The target is a STAS domain-containing protein from Actinocrinis.

Target sequence: MSGSTRKDTLVLTTTNEPPGLSVSGVLDIPDVDAFSLALHEAATRVEGNVSVDLSGLRAACAEGLLAMVNAARRLASEDRQLIARSLSTPQRQLLKLAGWDRAPGLVVAE

Starting binder sequence: MKNFLILLAKLLKHFGGKIDESDRDKLFIEFLKLVREIRKKKGKKPSAFFFTFDDDDIDDEEFEEAIKKLDKELEKYRRRQ

Every structure and outcome here is computed by a model, and none has been tested experimentally.

What does Leu5→Gln + Arg24→Val + Phe51→Leu do to the starting binder, the baseline for trial 1? Leu5 grazes target Gln93 and Leu97, Arg24 hydrogen-bonds to the backbone of that leucine, and Phe51 rests on target Ala59.

Prediction: The variant scores below the baseline. The model cannot place it reliably, so no single mutation can be blamed.

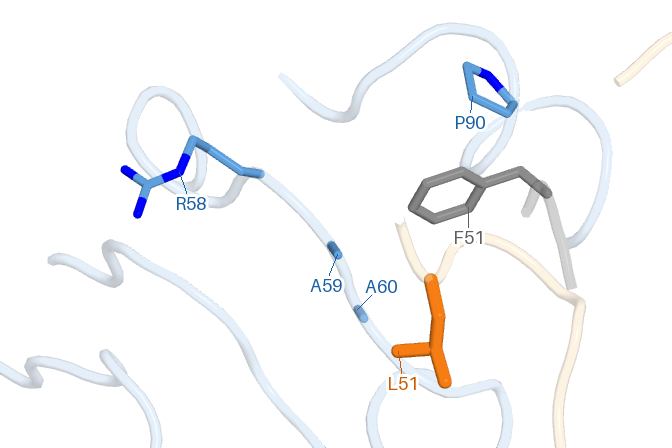
Phe51→Leu, overlaid on the baseline pose near target Ala59 and Pro90, with the old side chain gray, the new one orange and target residues blue. The close-ups each come from a single predicted structure, whose polar contacts are dashed; the description keeps to bonds found in a majority of the models.

Trial 2 again replaces the binder's hydrogen-bonding Arg24, along with Leu32, which brushes target Ala62. How does Arg24→Gln + Leu32→Arg fare?

Prediction: Binding is predicted to diminish sharply, and the pose is uncertain. A long, charged arginine may be hard to accommodate beside the small, nonpolar alanine.

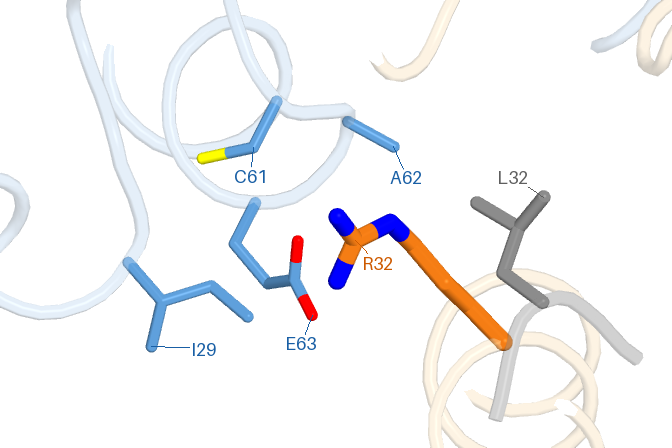
Leu32→Arg near target Ala62 and Glu63.

What follows from Ala9→Ile + Phe49→Tyr in trial 3? Ala9 only skims target Leu97, while Phe49, in a binder loop, covers target Val26, Asp28, Ala59, Ala60 and Cys61.

Prediction: The pair is predicted to be harmless, but brings no gain and is not kept. Ile9 has no lasting contact. Tyr49 gives up target Cys61 and hydrogen-bonds to Asp28; its ring probably preserves most of the packing.

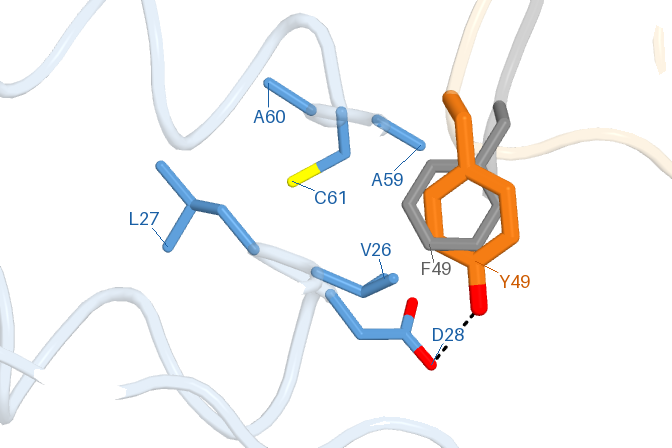
Phe49→Tyr beside target Val26, Asp28 and Ala59.

Binder Arg24 bonds to the target backbone, and Ala48 sits against target Ile29. What happens with Arg24→Phe + Ala48→Phe in trial 4?

Prediction: This is a poorer predicted binder, with no dependable pose. Phenylalanine cannot donate arginine's side-chain hydrogen bond, and it may crowd position 48.

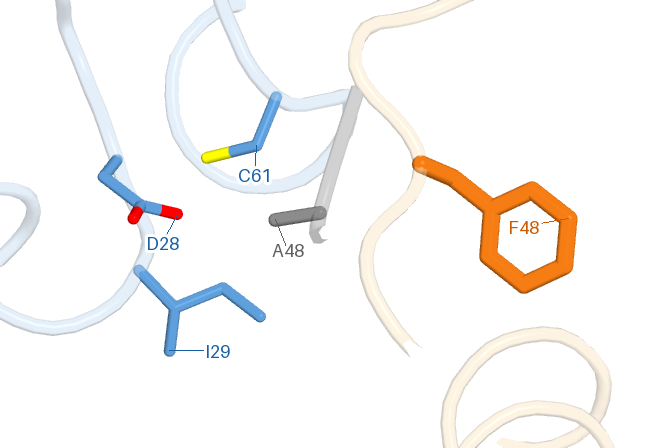
Ala48→Phe near target Asp28 and Ile29.

How does trial 5, Arg24→Glu + Ile29→Val + Leu32→Phe, compare? All lie on binder helix 2, where Arg24 reaches the backbone of target Leu97, Ile29 meets target Ala62, Glu63 and Leu66, and Leu32 grazes the same alanine.

Prediction: It scores below the baseline, and its placement is unclear. Glutamate cannot donate a bond to a backbone carbonyl, and valine may leave a gap.

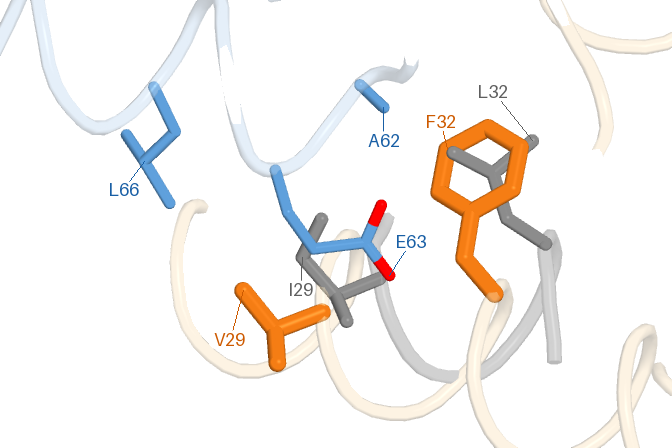
Ile29→Val + Leu32→Phe facing target Ala62, Glu63 and Leu66.

What about Leu8→Trp + Asp25→Trp + Phe49→Leu in trial 6? Leu8 contacts target Leu97, and Phe49 covers the target loops around Val26 and Ala59. Asp25 lies against target Leu66, forms a salt bridge with Arg73 and hydrogen-bonds to Trp100.

Prediction: The mutations are predicted to be harmful, and no trustworthy pose emerges. Losing the charge that complements target Arg73 is one plausible cause.

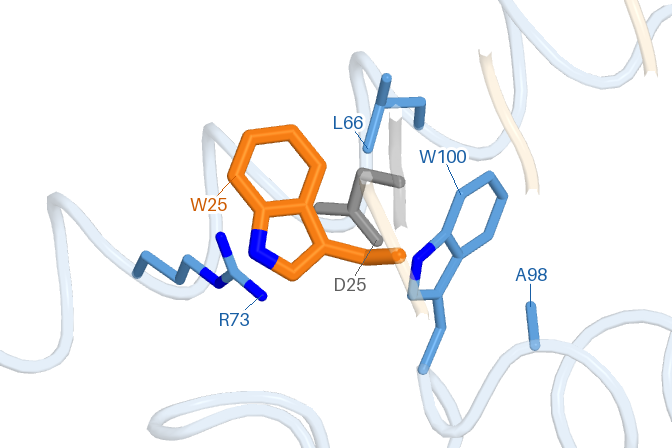
Asp25→Trp near target Leu66, Arg73 and Trp100.

Neither Gly16, in a binder loop, nor Tyr77, on helix 3, keeps contact with the target. What does Gly16→Arg + Tyr77→Phe do in trial 7?

Prediction: The pair is predicted to boost binding and becomes the baseline. Neither new residue touches the target consistently, so contacts do not explain the gain.

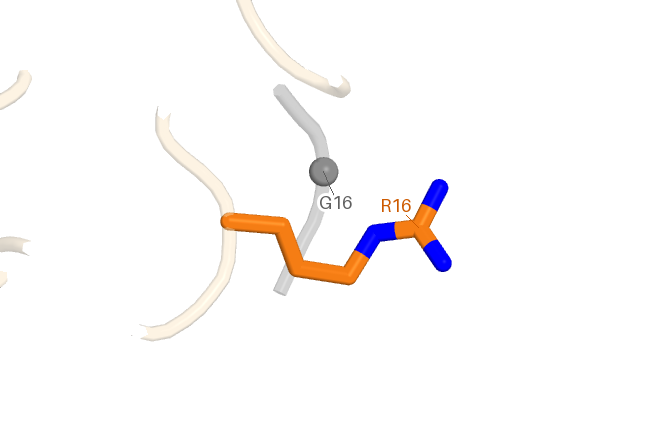
Gly16→Arg, with no target residue near enough to draw.

Where does Met1→Phe + Phe28→Met + Ile29→Asn land in trial 8? Met1 touches target Pro90, Phe28 nestles against target Leu94, Ala98 and Trp100, and Ile29 meets target Ala62, Glu63 and Leu66.

Prediction: Far below the baseline, without a reliable pose. Polar asparagine is probably ill suited to the nonpolar target Ala62 and Leu66.

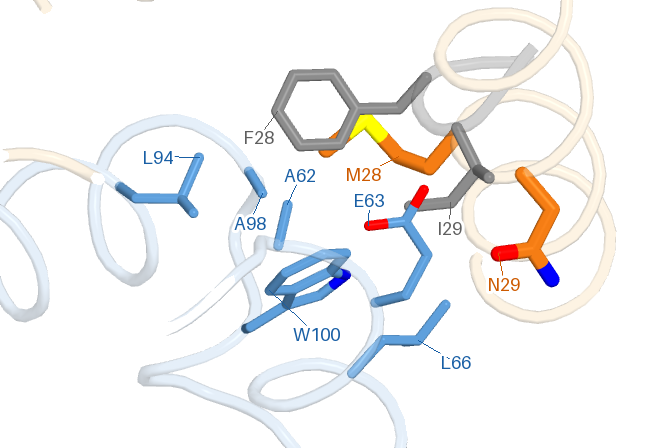
Phe28→Met + Ile29→Asn near target Ala62, Leu66, Leu94 and Trp100.

What is the effect of Ala9→Lys + Ile29→Leu + Ala48→Gly in trial 9? Ala9 skims target Leu97, binder Ile29 sits on the target helix bearing Ala62 and Leu66, and Ala48 touches the target's own Ile29.

Prediction: The result is a much poorer predicted binder. Lys9 reaches target Leu97 and Leu29 keeps its partners, but Gly48 loses contact and Phe49 leaves target Cys61. Glycine may loosen the loop by removing a methyl group and adding flexibility.

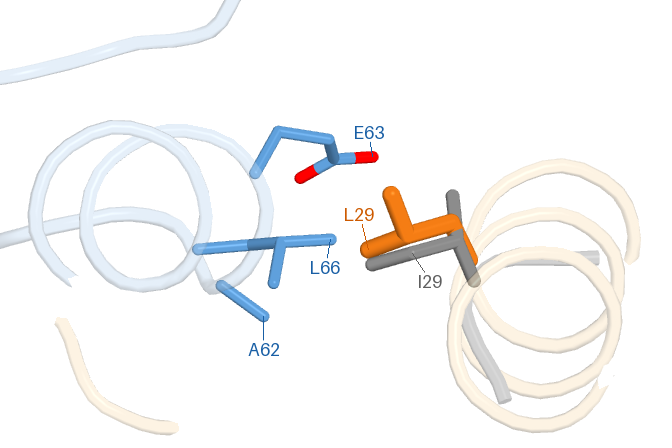
Ile29→Leu against target Ala62, Glu63 and Leu66.

Binder Asp25 pairs with target Arg73 and Trp100, Phe28 contacts target Leu94, Ala98 and Trp100, and Phe50 rests on target Pro90 and Leu94. How does trial 10, Asp25→Phe + Phe28→Glu + Phe50→Tyr, turn out?

Prediction: It scores far below the baseline and cannot be docked with confidence. The swap likely mismatches two sites, putting a ring where charge was paired and a charge on a greasy patch.

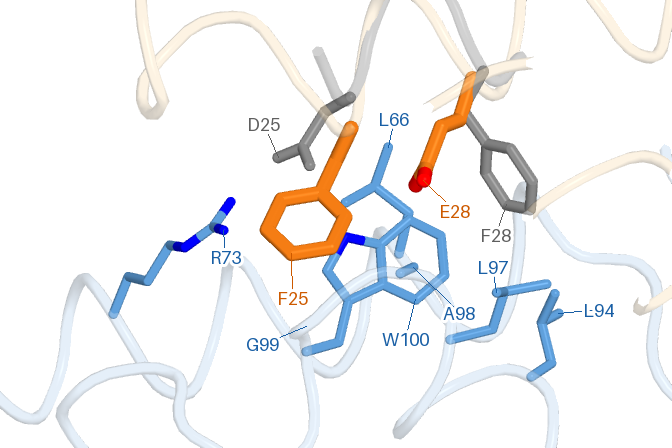
Asp25→Phe + Phe28→Glu, overlaid on the baseline pose near target Arg73, Leu94 and Trp100.

What does trial 11 show for Leu12→Met + Ile29→Leu + Phe49→Lys? The original residues contact target Leu97, the target helix around Ala62, and the target loops around Val26 and Ala59, respectively.

Prediction: The set is predicted to be very harmful, and its pose is unresolved. A thin, charged lysine is probably a poor stand-in for a broad ring.

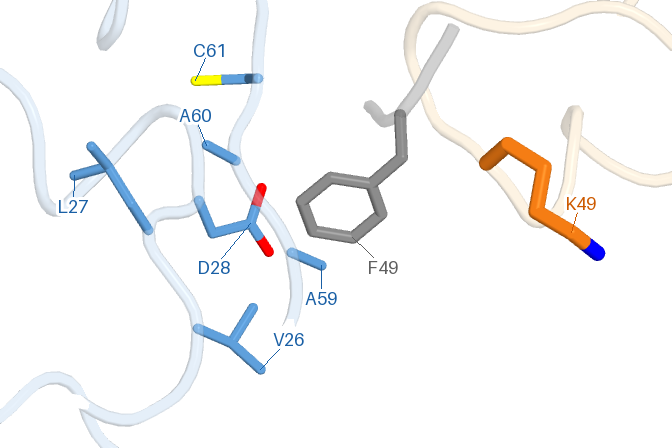
Phe49→Lys, overlaid on the baseline pose near target Val26, Asp28 and Ala59.

How does Leu5→Ile + Arg36→Lys + Phe49→Asp do in trial 12? Leu5 touches target Gln93, Arg36 forms a salt bridge with target Glu63, and Phe49 spans both target loops.

Prediction: Predicted binding diminishes. Ile5 contacts target Leu97 instead, and Lys36 fails to hold the salt bridge despite its charge. Asp49 retains only target Ala59, adding a hydrogen bond to Ala60's backbone, while binder Ala48 and Phe51 lose their contacts. The new bond apparently cannot offset these losses.

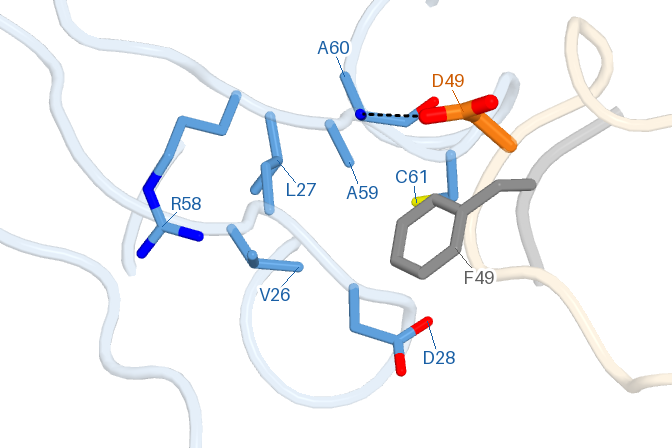
Phe49→Asp near target Val26, Ala59 and Ala60.

Binder Phe28 lies on target Leu94, Ala98 and Trp100, and Phe49 on the target loops. What comes of Phe28→Leu + Phe49→Lys in trial 13?

Prediction: The variant scores below the baseline. Leu28 keeps only target Trp100, and Lys49 only target Ala59. The binder shifts, moving Ala48 from target Ile29 to Asp28 and losing contacts with target Ala62 and Pro90. Removing both rings may leave too little to hold it in place.

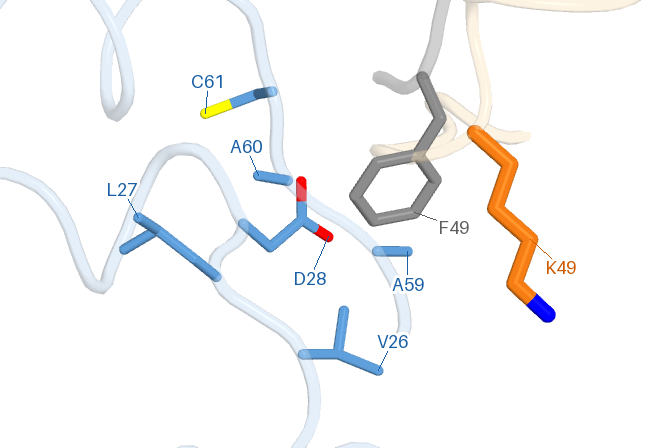
Phe49→Lys beside target Val26, Asp28 and Ala59.

What happens in trial 14, Leu5→Trp + Asp25→Tyr + Phe28→Lys? Leu5 contacts target Gln93, Asp25 bonds to target Arg73 and Trp100, and Phe28 also adjoins that tryptophan.

Prediction: This is a far poorer predicted binder, with no credible pose. As in trial 10, the salt bridge is forfeited and a charge faces nonpolar surface; either could be responsible.

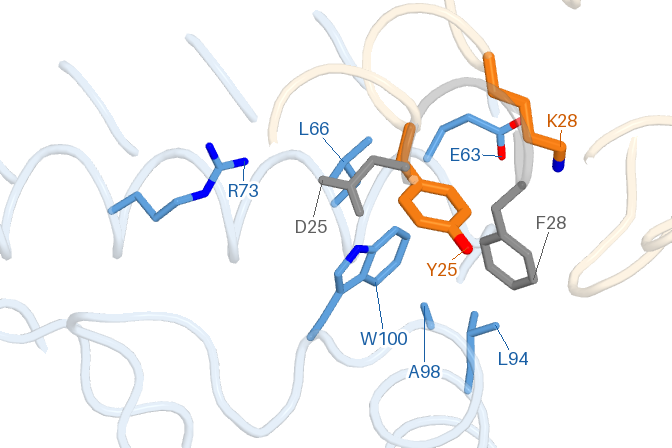
Asp25→Tyr + Phe28→Lys near target Arg73, Leu94 and Trp100.

Binder Ala9 is just within reach of target Leu97, and Glu21 also forms a salt bridge with target Arg73. How does Ala9→Thr + Glu21→Trp perform in trial 15?

Prediction: Binding is predicted to diminish greatly. Neither new residue holds a contact, and the pose moves: binder Met1, Phe4 and Phe51 gain contacts while Leu5, Leu12 and Ala48 lose theirs. The salt bridge may have helped orient the binder.

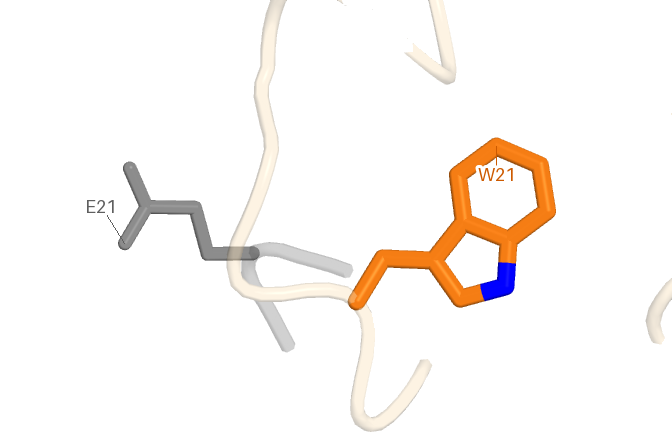
Glu21→Trp, with the old binder overlaid on the new pose and no target residue near enough to draw.

What does Ala9→Asn + Ile29→Val + Phe50→Gln do in trial 16? The original residues touch target Leu97, the target helix around Ala62, and target Pro90 and Leu94, respectively.

Prediction: The combination is predicted to be harmful. Asn9 and Gln50 make no lasting contact, and Val29 reaches only target Glu63. Binder Phe51 moves from target Ala59 to Leu94, and Ala48 loses contact. Reduced hydrophobic packing is the likely cost.

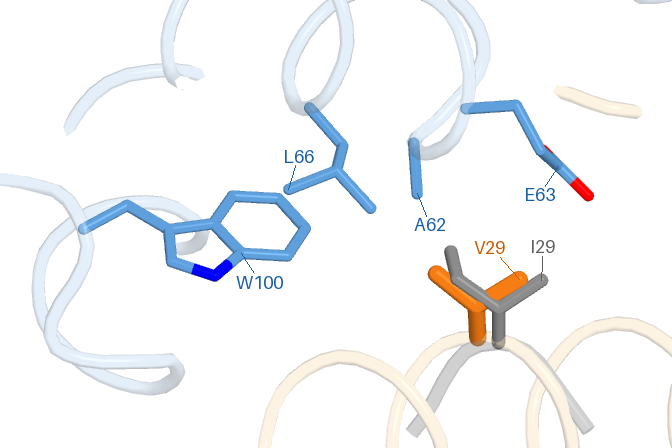
Ile29→Val near target Ala62, Glu63 and Leu66.

Binder Leu32 brushes target Ala62, Ala48 meets target Ile29, and Phe49 covers the target loops. Where does trial 17, Leu32→Phe + Ala48→Arg + Phe49→Thr, stand?

Prediction: Below the baseline. Phe32 settles on target Ala62, Arg48 forms salt bridges with target Asp8 and Asp28, and Phe51 reaches target Leu94. However, Thr49 touches only target Ala59, and Phe50 leaves target Pro90. The lost packing seems to outweigh the new charge pairs.

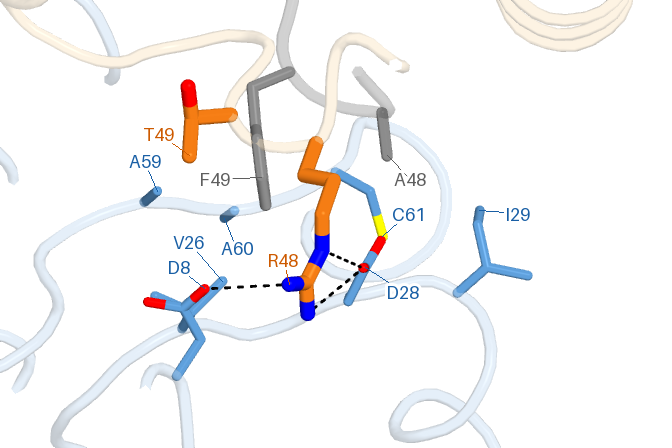
Ala48→Arg + Phe49→Thr near target Asp8, Asp28 and Ala59.

What results from Phe28→Leu + Phe51→Ser + Thr52→Glu in trial 18? Phe28 contacts target Leu94, Ala98 and Trp100, Phe51 rests on target Ala59, and Thr52 has no regular partner.

Prediction: This is a much better predicted binder and becomes the baseline. Leu28 only grazes its old partners and target Ala62, Ser51 meets target Pro90, and Glu52 makes no lasting contact. Binder Phe50 gains target Leu65, while Phe49 releases target Cys61. Smaller side chains may let Phe50 seat more deeply, though no mutation can be credited alone; Phe28→Leu also appeared in the lower-scoring trial 13.

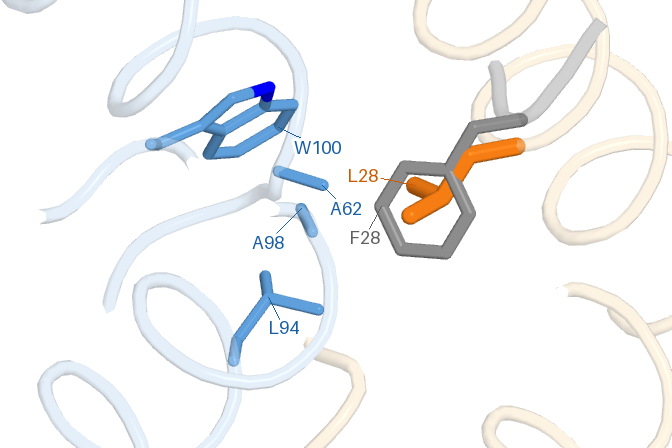
Phe28→Leu near target Ala62, Leu94, Ala98 and Trp100.

How does Ile29→Leu + Phe49→Lys + Asp55→Glu fare in trial 19? Ile29 contacts target Ala62, Glu63 and Leu66, Phe49 covers target Val26, Asp28, Ala59 and Ala60, and Asp55 has no consistent partner.

Prediction: It scores far below the baseline. Leu29 loses target Ala62, Lys49 keeps only target Val26 and Ala59, and Glu55 stays unengaged. Binder Leu5 gains target Leu94, but Asp25 no longer packs against target Trp100, nor Ser51 against target Pro90. Poorer shape matching at positions 29 and 49 is a likely cause.

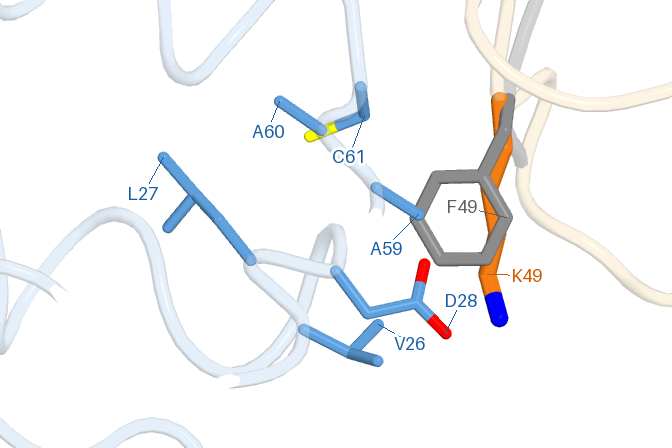
Phe49→Lys near target Val26, Asp28, Ala59 and Ala60.

The best design comes from trial 18 and carries Gly16→Arg + Phe28→Leu + Phe51→Ser + Thr52→Glu + Tyr77→Phe. It scores far above the starting binder, and its interface is predicted with confidence.

Final binder sequence: MKNFLILLAKLLKHFRGKIDESDRDKLLIEFLKLVREIRKKKGKKPSAFFSEFDDDDIDDEEFEEAIKKLDKELEKFRRRQ

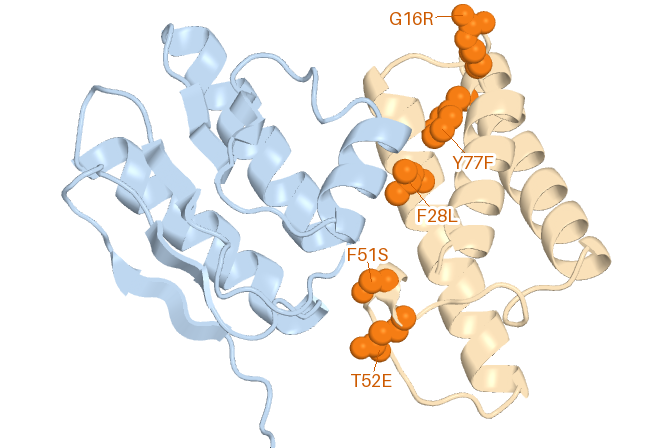
The final complex, with the target pale blue, the binder pale orange and side chains that differ from the start as orange spheres.

For this target, the predictions favor hydrophobic packing supported by a few polar links, though mutations were always tested in groups. On the binder, they favor leucines at 5, 8 and 12 against target Leu97, isoleucine at 29 against target Ala62 and Leu66, and alanine at 48 against target Ile29. Position 49 suits an aromatic ring across the target's Val26 and Ala59 loops, and position 50 a phenylalanine on target Leu65, Pro90 and Leu94. Smaller residues at 28 and 51 do well together with Glu52.

The favored polar residues are binder Asp25 for target Arg73 and Trp100, Arg36 for target Glu63, Arg24 for the target backbone at Leu97 or Ala98, and probably Glu21. The predictions argue against charged side chains at 28, bulky rings in place of the acids at 21 and 25, any of the tested replacements for Arg24 or Ile29, and giving up the ring at 49, even in exchange for new hydrogen bonds or salt bridges.